Biochemist: The target is a ribosomal protein S18 acetylase RimI-like enzyme from Actinoplanes, possibly just one domain: MRIKLAAGDRFEAGWPDGAAVVEWSAATAVRFYAVYVASFRDRPGFPDPTAEEWIEENTEDEDFRPEWSIMVTLPGHGDVGFVTAADGWIVQVGVVPAVRGTGLGGALIRESLRRMAAAGASEAWLTVNVNNPSAAGLYRRLGFDDMGQRARYR

The starting design is an 80-residue minibinder: MIYKIKEVSRFEDEVFLFVENEDGDEKTVRVKAKDETEIKEISYLIKFNPYDRTVELDEDNKLAKIKVDDGYLYLKVEVI

Predicted starting complex, target first:
């Protein structure tokens, strides 16, 4: 799916009260890893990458954009969600189980898109599984258009 | 046959998977993309897949099957 961006575009994240946004840096990357693991380790077959492996897979990508990659912290809950971004891409979004279904994933994407648009990016891409119509519906409400199926799902 | 994905690489509008099975047999699996957007899509889907780090190749080594979310990713491939 793709969204067109312009420098004057407004993406209001709609954070819960007291939310704090943290950017990716060498100092915060381990916190992003912890949120990633917490967001996905309940999945059957989760690969259990090390912090070093996962962080390196992001930072070795020449298109990786740490300034568009953010994490959110909530009072009393700690680090609860993240988005990683590359030039023209929303790469991963994760939310810990305790706060899933509260709109936090959408807020993370909007903030990353806001940063992309402010930096002069003309478009952003993400991938959605065609078997997940609820996620596709969310992304359409965010302004993403379906560009047809580029990867093959069954 | 099921292989562990050791590395995912992008090179010249292609995606390469470096894979190894339990017997130590190594293969290089090539996926050709039609543009830079598809290259990045395939690379990110496989490299950051939270559901699986394996690939199943068919008998003819022409189709790769990878578990994602509530389904499978199917890729046309060539073993080199």
């Amino acid at each position: 799916m793709r969204i067109k961006l312009a420098a004057g575009d407004r993406f209001e994240a709609g954070w819960p009260d007291g939310a704090a946004v943290v950017e990716w840096s060498a100092a915060t990357a381990v916190r992003f890893y912890a949120v990633y693991v917490a967001s996905f380790r309940d999945r059957p077959g989760f690969p259990d990458p090390t912090a070093e492996e996962w962080i390196e897979e992001n930072t070795e990508d020449e298109d990786f954009r740490p300034e568009w990659s953010i994490m959110v912290t909530l009072p009393g809950h700690g680090d609860v969600g993240f988005v990683t971004a590359a030039d023209g891409w929303i790469v991963q979004v994760g939310v810990v189980p305790a706060v899933r279904g509260t709109g936090l994933g959408g807020a993370l994407i909007r903030e990353s898109l806001r940063r992309m648009a402010a930096a002069g990016a003309s478009e952003a891409w993400l991938t959605v599984n065609v078997n997940n119509p609820s996620a596709a519906g969310l992304y359409r409400r965010l302004g993403f258009d379906d560009m047809g199926q580029r990867a093959r799902y069954r | 046959m099921i292989y562990k994905i050791k590395e995912v690489s992008r090179f010249e509008d292609e995606v390469f998977l470096f894979v190894e099975n339990e017997d130590g047999d190594e293969k290089t699996v090539r996926v050709k993309a039609k543009d830079e957007t598809e290259i990045k899509e395939i690379s990110y889907l496989i490299k950051f897949n939270p559901y699986d780090r394996t690939v199943e190749l068919d008998e003819d080594n022409k189709l790769a099957k990878i578990k994602v979310d509530d389904g499978y990713l199917y890729l046309k491939v060539e073993v080199i």

Where do they meet?

Structural biologist: The binder's first helix lies across target W89, V91, W125 and T127, with acidic E57, D61 and D63 alongside. The following loop reaches target F40, R43 and F46, and a binder strand runs beside target R152 to R154. All structures and outcomes here are a model's predictions, plausible but unverified by experiment.

Biochemist: Take the binder substitution K40W. What does that helix lysine touch?

Structural biologist: It forms a salt bridge with target D63 and rests on W89. The mutant scores far below the starting design, with no reliable placement on the target. A bulky, neutral ring probably suits this acidic spot poorly.

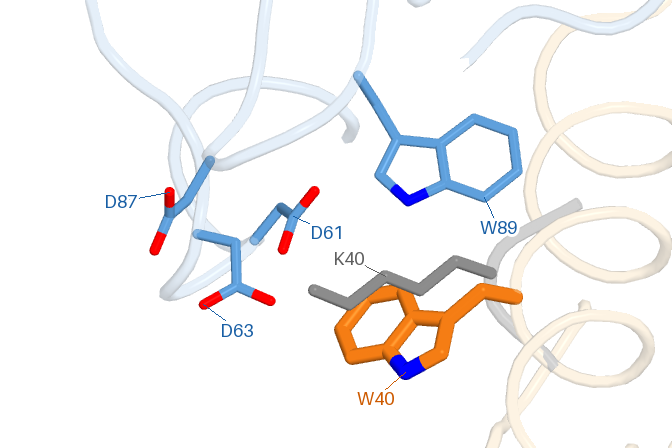
K40W near target D61, D63, D87 and W89, with the old side chain gray, the new one orange and target residues blue. Throughout, dashed lines are the polar contacts of just the one model drawn; the description keeps to bonds found in a majority of the models.

Biochemist: And D52E, in the loop after the helix?

Structural biologist: The aspartate only grazes target G45 and P47. The mutant scores about level with the start and is not kept. A backbone hydrogen bond to target G45 appears while contacts with R150 vanish, perhaps an even trade.

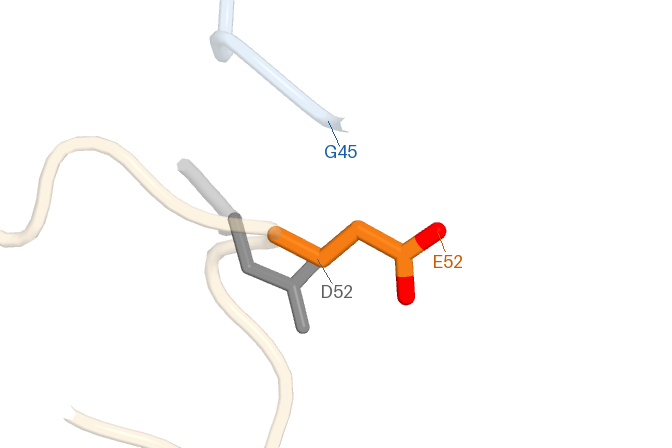
D52E beside target G45.

Biochemist: What about F48P, at the helix's end?

Structural biologist: The phenylalanine lies against target W54, E57, N58, V91 and Q92, and its backbone hydrogen-bonds to Q92. This scores below the start, and the binding position becomes uncertain. Proline has no amide hydrogen and restricts the backbone, so it may distort this turn.

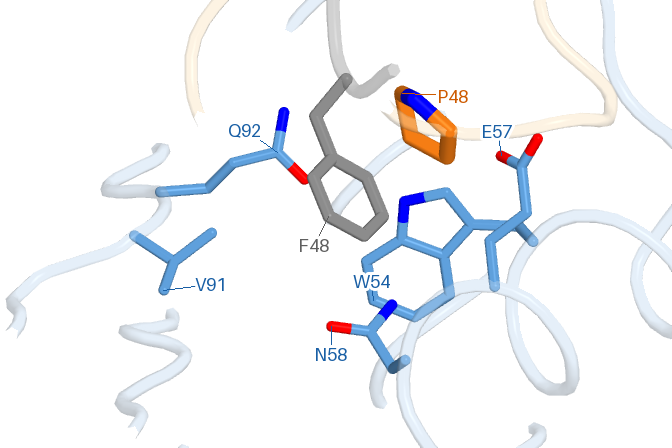
F48P laid onto the earlier pose, with target W54, E57, N58, V91 and Q92.

Biochemist: How does K34R fare?

Structural biologist: That loop lysine has no lasting target contact. The mutant scores much like the start, which stays. Arginine hydrogen-bonds to the backbone of target R150 but approaches the positive R152, and those effects may cancel.

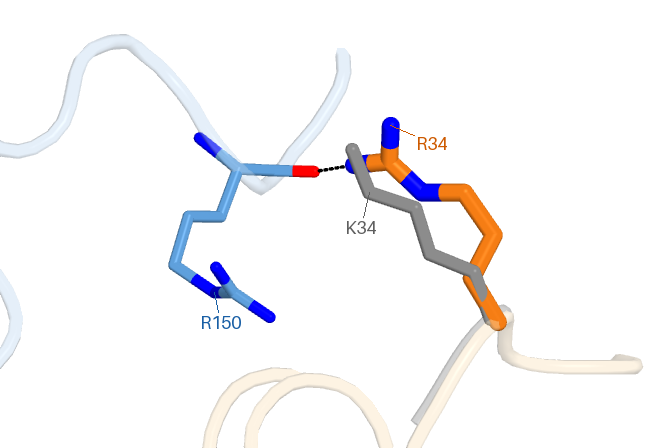
K34R beside target R150.

Biochemist: What happens with L45S?

Structural biologist: This helix leucine leans on target T127. The mutant scores above the start and becomes the current lead. Serine merely brushes target T127 and Y153, but binder K40 gains a hydrogen bond to the backbone of target D87, and binder Y44 reaches target A86. A smaller side chain may let the helix settle better.

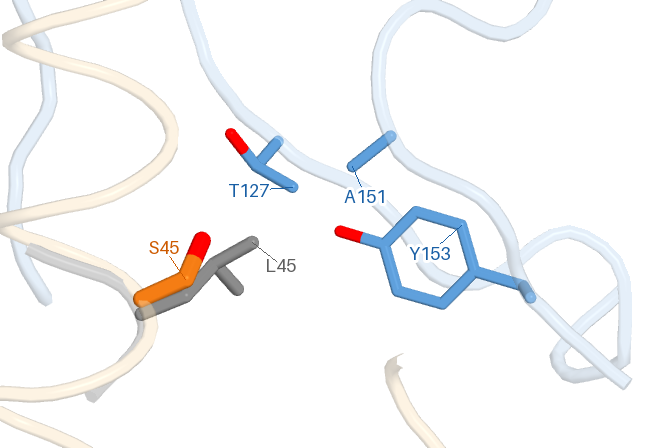
L45S with target T127, A151 and Y153.

Biochemist: Suppose K40F, D52L, D69N and Y74W come together.

Structural biologist: K40 engages target D63, D87 and W89, while D52 skims G45 and P47. Loop residue D69 hydrogen-bonds to target N132, and strand residue Y74 contacts R152 and R154. The combination scores far below the current lead and finds no dependable pose. Another aromatic at 40 is a suspect, given K40W, but no substitution is isolated.

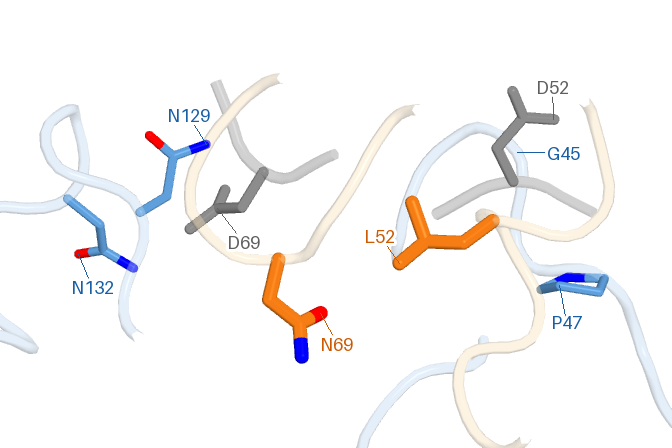
D69N and D52L laid onto the earlier pose, with target G45, P47, N129 and N132.

Biochemist: And R10K, T37F, F48S and Y72P?

Structural biologist: R10, on the first strand, pairs with target D61 and D63, and helix residue T37 touches W125 and R150. F48 covers target E57, N58, V91 and Q92, and loop residue Y72 shares a backbone hydrogen bond with R154. Scoring above the current lead, this mutant replaces it, with all four carried forward.

The binder shifts. K10 keeps the salt bridges, F37 nestles against target W89 and W125, and S48 and P72 make only glancing contact. An aromatic ring plausibly suits those tryptophans, though this mutant cannot apportion credit.

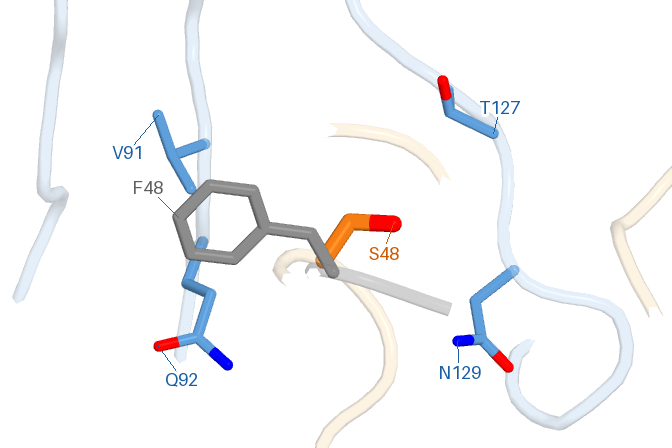
F48S with the old binder laid onto the new pose, near target V91, Q92, T127 and N129.

Biochemist: What does N49D do?

Structural biologist: The asparagine, just past the helix, hydrogen-bonds to target N129. The mutant scores below the current lead. Aspartate holds no stable contact, possibly because it cannot donate a hydrogen bond as the amide can.

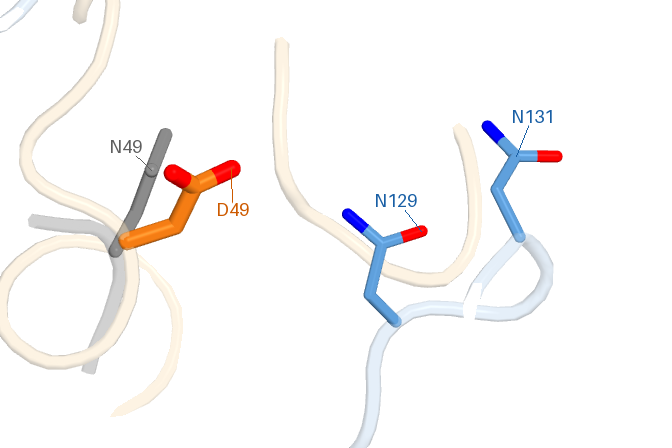
N49D near target N129 and N131.

Biochemist: And V8I, on the first strand?

Structural biologist: The valine makes no consistent target contact. This one scores on a par with the current lead and is left behind. Isoleucine stays clear too, so the extra carbon probably matters little, although binder E41 picks up a salt bridge with target R150.

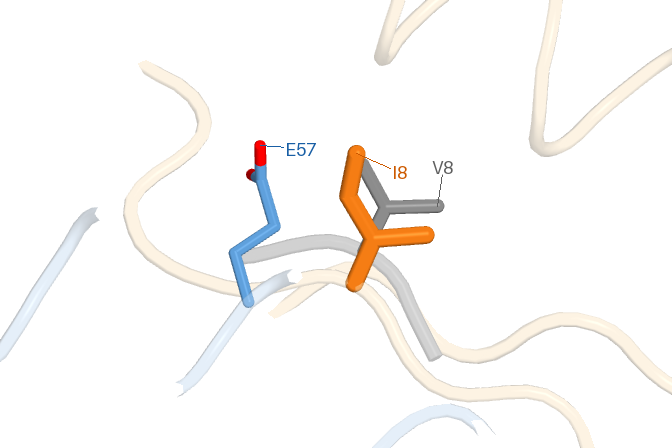
V8I with target E57.

Biochemist: How about L63G?

Structural biologist: That strand leucine sits against target Y153. The mutant scores above the current lead and takes its place. Glycine has no persistent contact, binder S45 now rests on target T127, and binder E38 loses a salt bridge with target R154. Binder E7 also stops crowding the like-charged target E60. Removing bulk may allow better seating, but the contacts give no clear explanation.

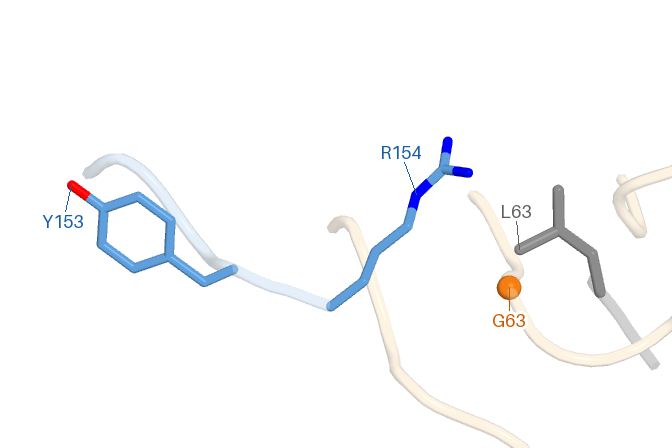
L63G near target Y153 and R154.

Biochemist: Consider S45I, P50L, G63E and K76P.

Structural biologist: S45 now hydrogen-bonds to target T127, and loop residue P50 lies on Y36 and F40. G63 has no regular partner, and strand residue K76 touches target R154. Together they score far below the current lead.

The pose moves. I45 touches target T127 without the hydrogen bond, L50 trades target Y36 for R43 and F46, and P76 loses contact. E63 gains a salt bridge with target R154. Restoring bulk at 45 and 63 may hurt, as might proline in a strand, but these cannot be separated.

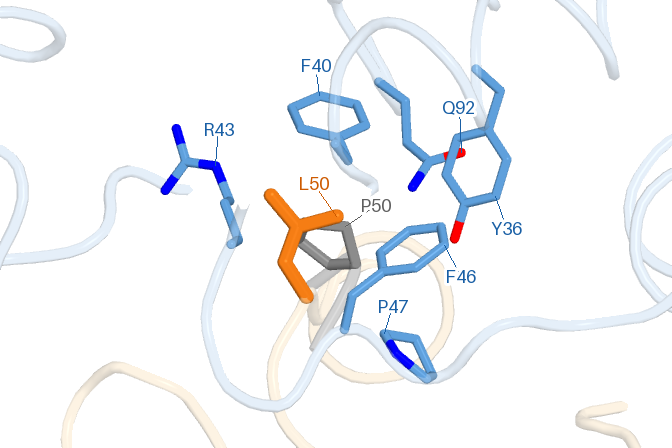
P50L among target Y36, F40, R43, F46, P47 and Q92.

Biochemist: What of E41V, D52S, R53H and V68I?

Structural biologist: Helix residue E41 rests on target W89 and pairs with R152, while D52 grazes G45. Strand residue R53 pairs with target E57, and loop residue V68 touches T127. The mutant scores well below the current lead, a large drop. The binder is displaced, V41 retains only target W89, and the other new residues make little or no contact. Losing those salt bridges could contribute.

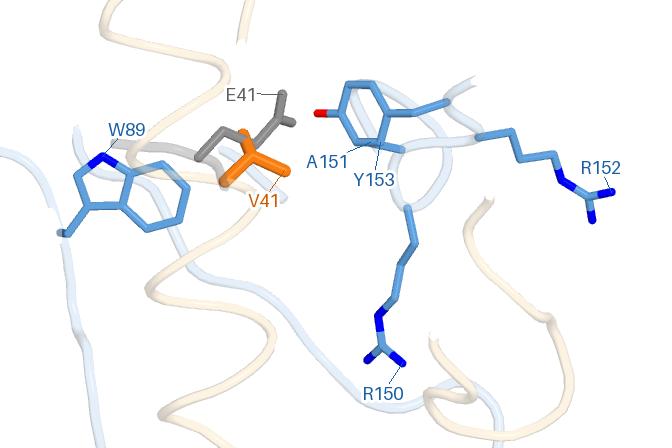
E41V with target W89, R150, A151, R152 and Y153.

Biochemist: And F37L, N49D, Y51M and V68M?

Structural biologist: F37 lies on target W89 and W125, N49 bonds to N129, and V68 meets T127. Loop residue Y51 fits against target F40, R43, G45 and F46, hydrogen-bonding to the F40 backbone. This set scores far below the current lead.

In the altered pose, L37 exchanges target W89 for R150, D49 is unengaged, and both methionines scarcely reach the target. N49D was already costly alone, and losing the aromatic rings may add to that.

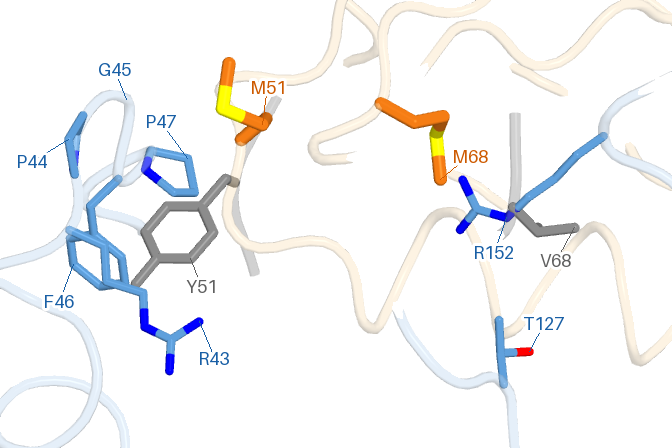
Y51M and V68M with target R43, P44, G45, F46, P47, T127 and R152.

Biochemist: What about S48F, restoring the original residue?

Structural biologist: The serine only brushes target V91, Q92, T127 and N129. The reversal scores far below the current lead. Phenylalanine regains target E57, N58, V91 and Q92, but the binder moves, breaking the bonds from binder K40 to target D87 and binder S45 to target T127. The ring seems to force a poorer seating. This isolates serine as the better residue in this background, despite its sparse contacts.

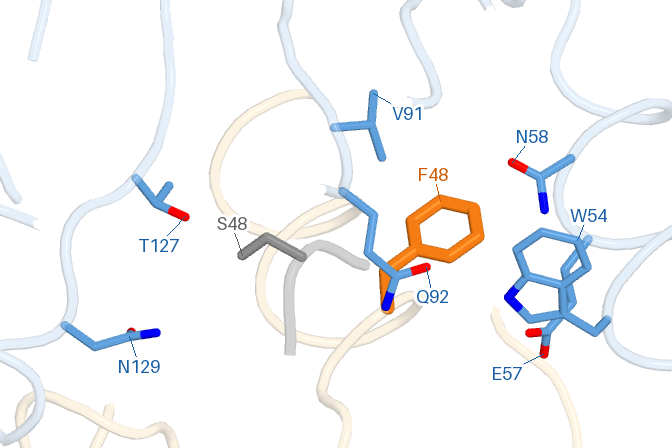
S48F among target W54, E57, N58, V91, Q92, T127 and N129.

Biochemist: How does D69E compare?

Structural biologist: The aspartate lies against target V128, and their backbones share a hydrogen bond. The mutant scores far below the current lead. Glutamate engages target N129 instead, while binder N49 and S45 stop nestling against target N129 and T127. The longer side chain may disturb its neighbours' fit.

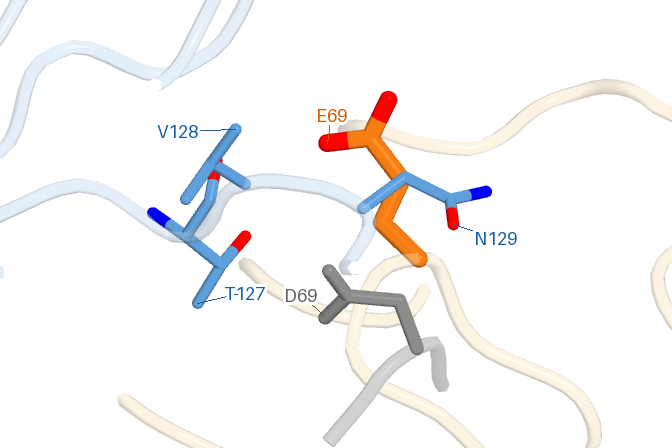
D69E with the old binder laid onto the new pose, beside target T127, V128 and N129.

Biochemist: And L73K?

Structural biologist: This strand leucine rests against target R152. With lysine, the design scores below the current lead. The contact disappears, plausibly because the two positive charges repel.

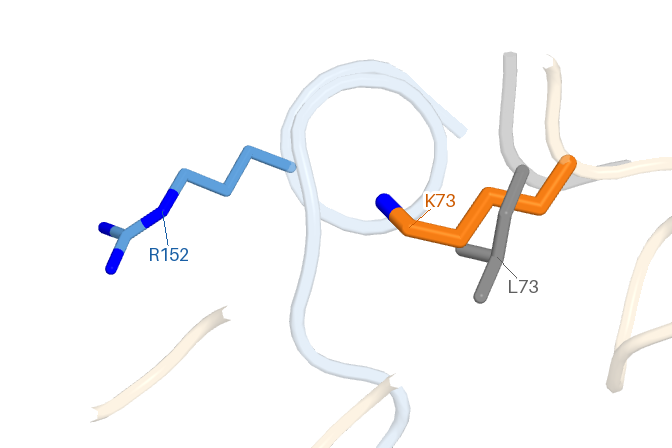
L73K beside target R152.

Biochemist: Take K10A, E41F, D70H and L75F.

Structural biologist: K10 pairs with target D61 and D63, and E41 contacts W89 and R152. Loop residue D70 skims target R152, and strand residue L75 has no settled contact. Their mutant scores far below the current lead.

F41 lies on target W89, T127 and Y153, H70 reaches Q149, and F75 grazes Y153. However, the salt bridges at 10 and 41 are gone, and binder K40 lets go of target D63 and D87. New packing probably fails to replace the charge pairing, though no single cause is established.

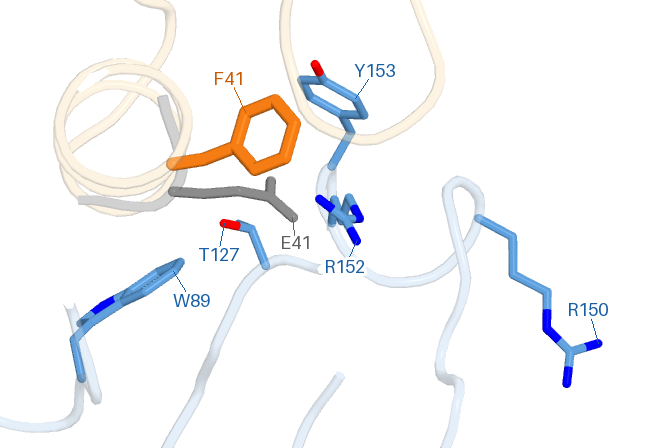
E41F with target W89, T127, R150, R152 and Y153.

Biochemist: Which design is best overall?

Structural biologist: The one carrying R10K, T37F, L45S, F48S, L63G and Y72P. It scores far above the start, with a confidently predicted interface, though whether it really binds is unknown.

Its sequence is: MIYKIKEVSKFEDEVFLFVENEDGDEKTVRVKAKDEFEIKEISYSIKSNPYDRTVELDEDNKGAKIKVDDGPLYLKVEVI

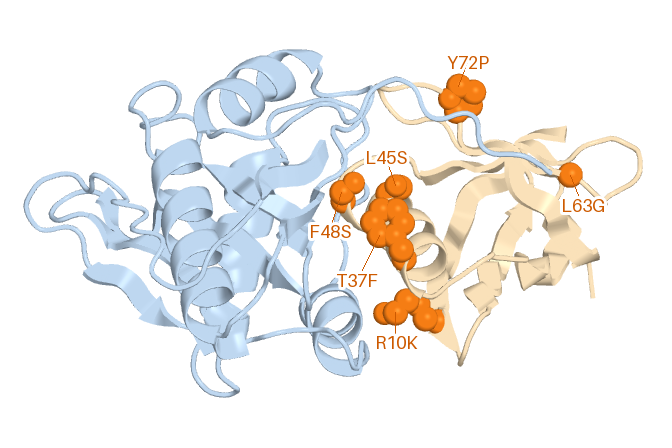
The whole final complex, target pale blue and binder pale orange, with side chains that differ from the start as orange spheres.

Biochemist: So what does this target want from a binder?

Structural biologist: The predictions favor positive side chains at binder positions 10, 40 and 53, facing target D61, D63, D87 and E57, and glutamate at 41, facing target R152. They favor aromatics at 37 and 44 against the surface around target W89, and binder P50 and Y51 around target F40. Of these, only 40 was changed alone, so the others rest on contacts and combined substitutions.

Single substitutions support small residues at 45, 48 and 63, asparagine at 49 for target N129, the short aspartate at 69 for target V128, and leucine at 73. The predictions argue against aromatics at 40, proline or phenylalanine at 48, aspartate at 49, glutamate at 69 and lysine beside target R152. On this surface, how the whole helix sits appears to matter more than how much any one side chain touches.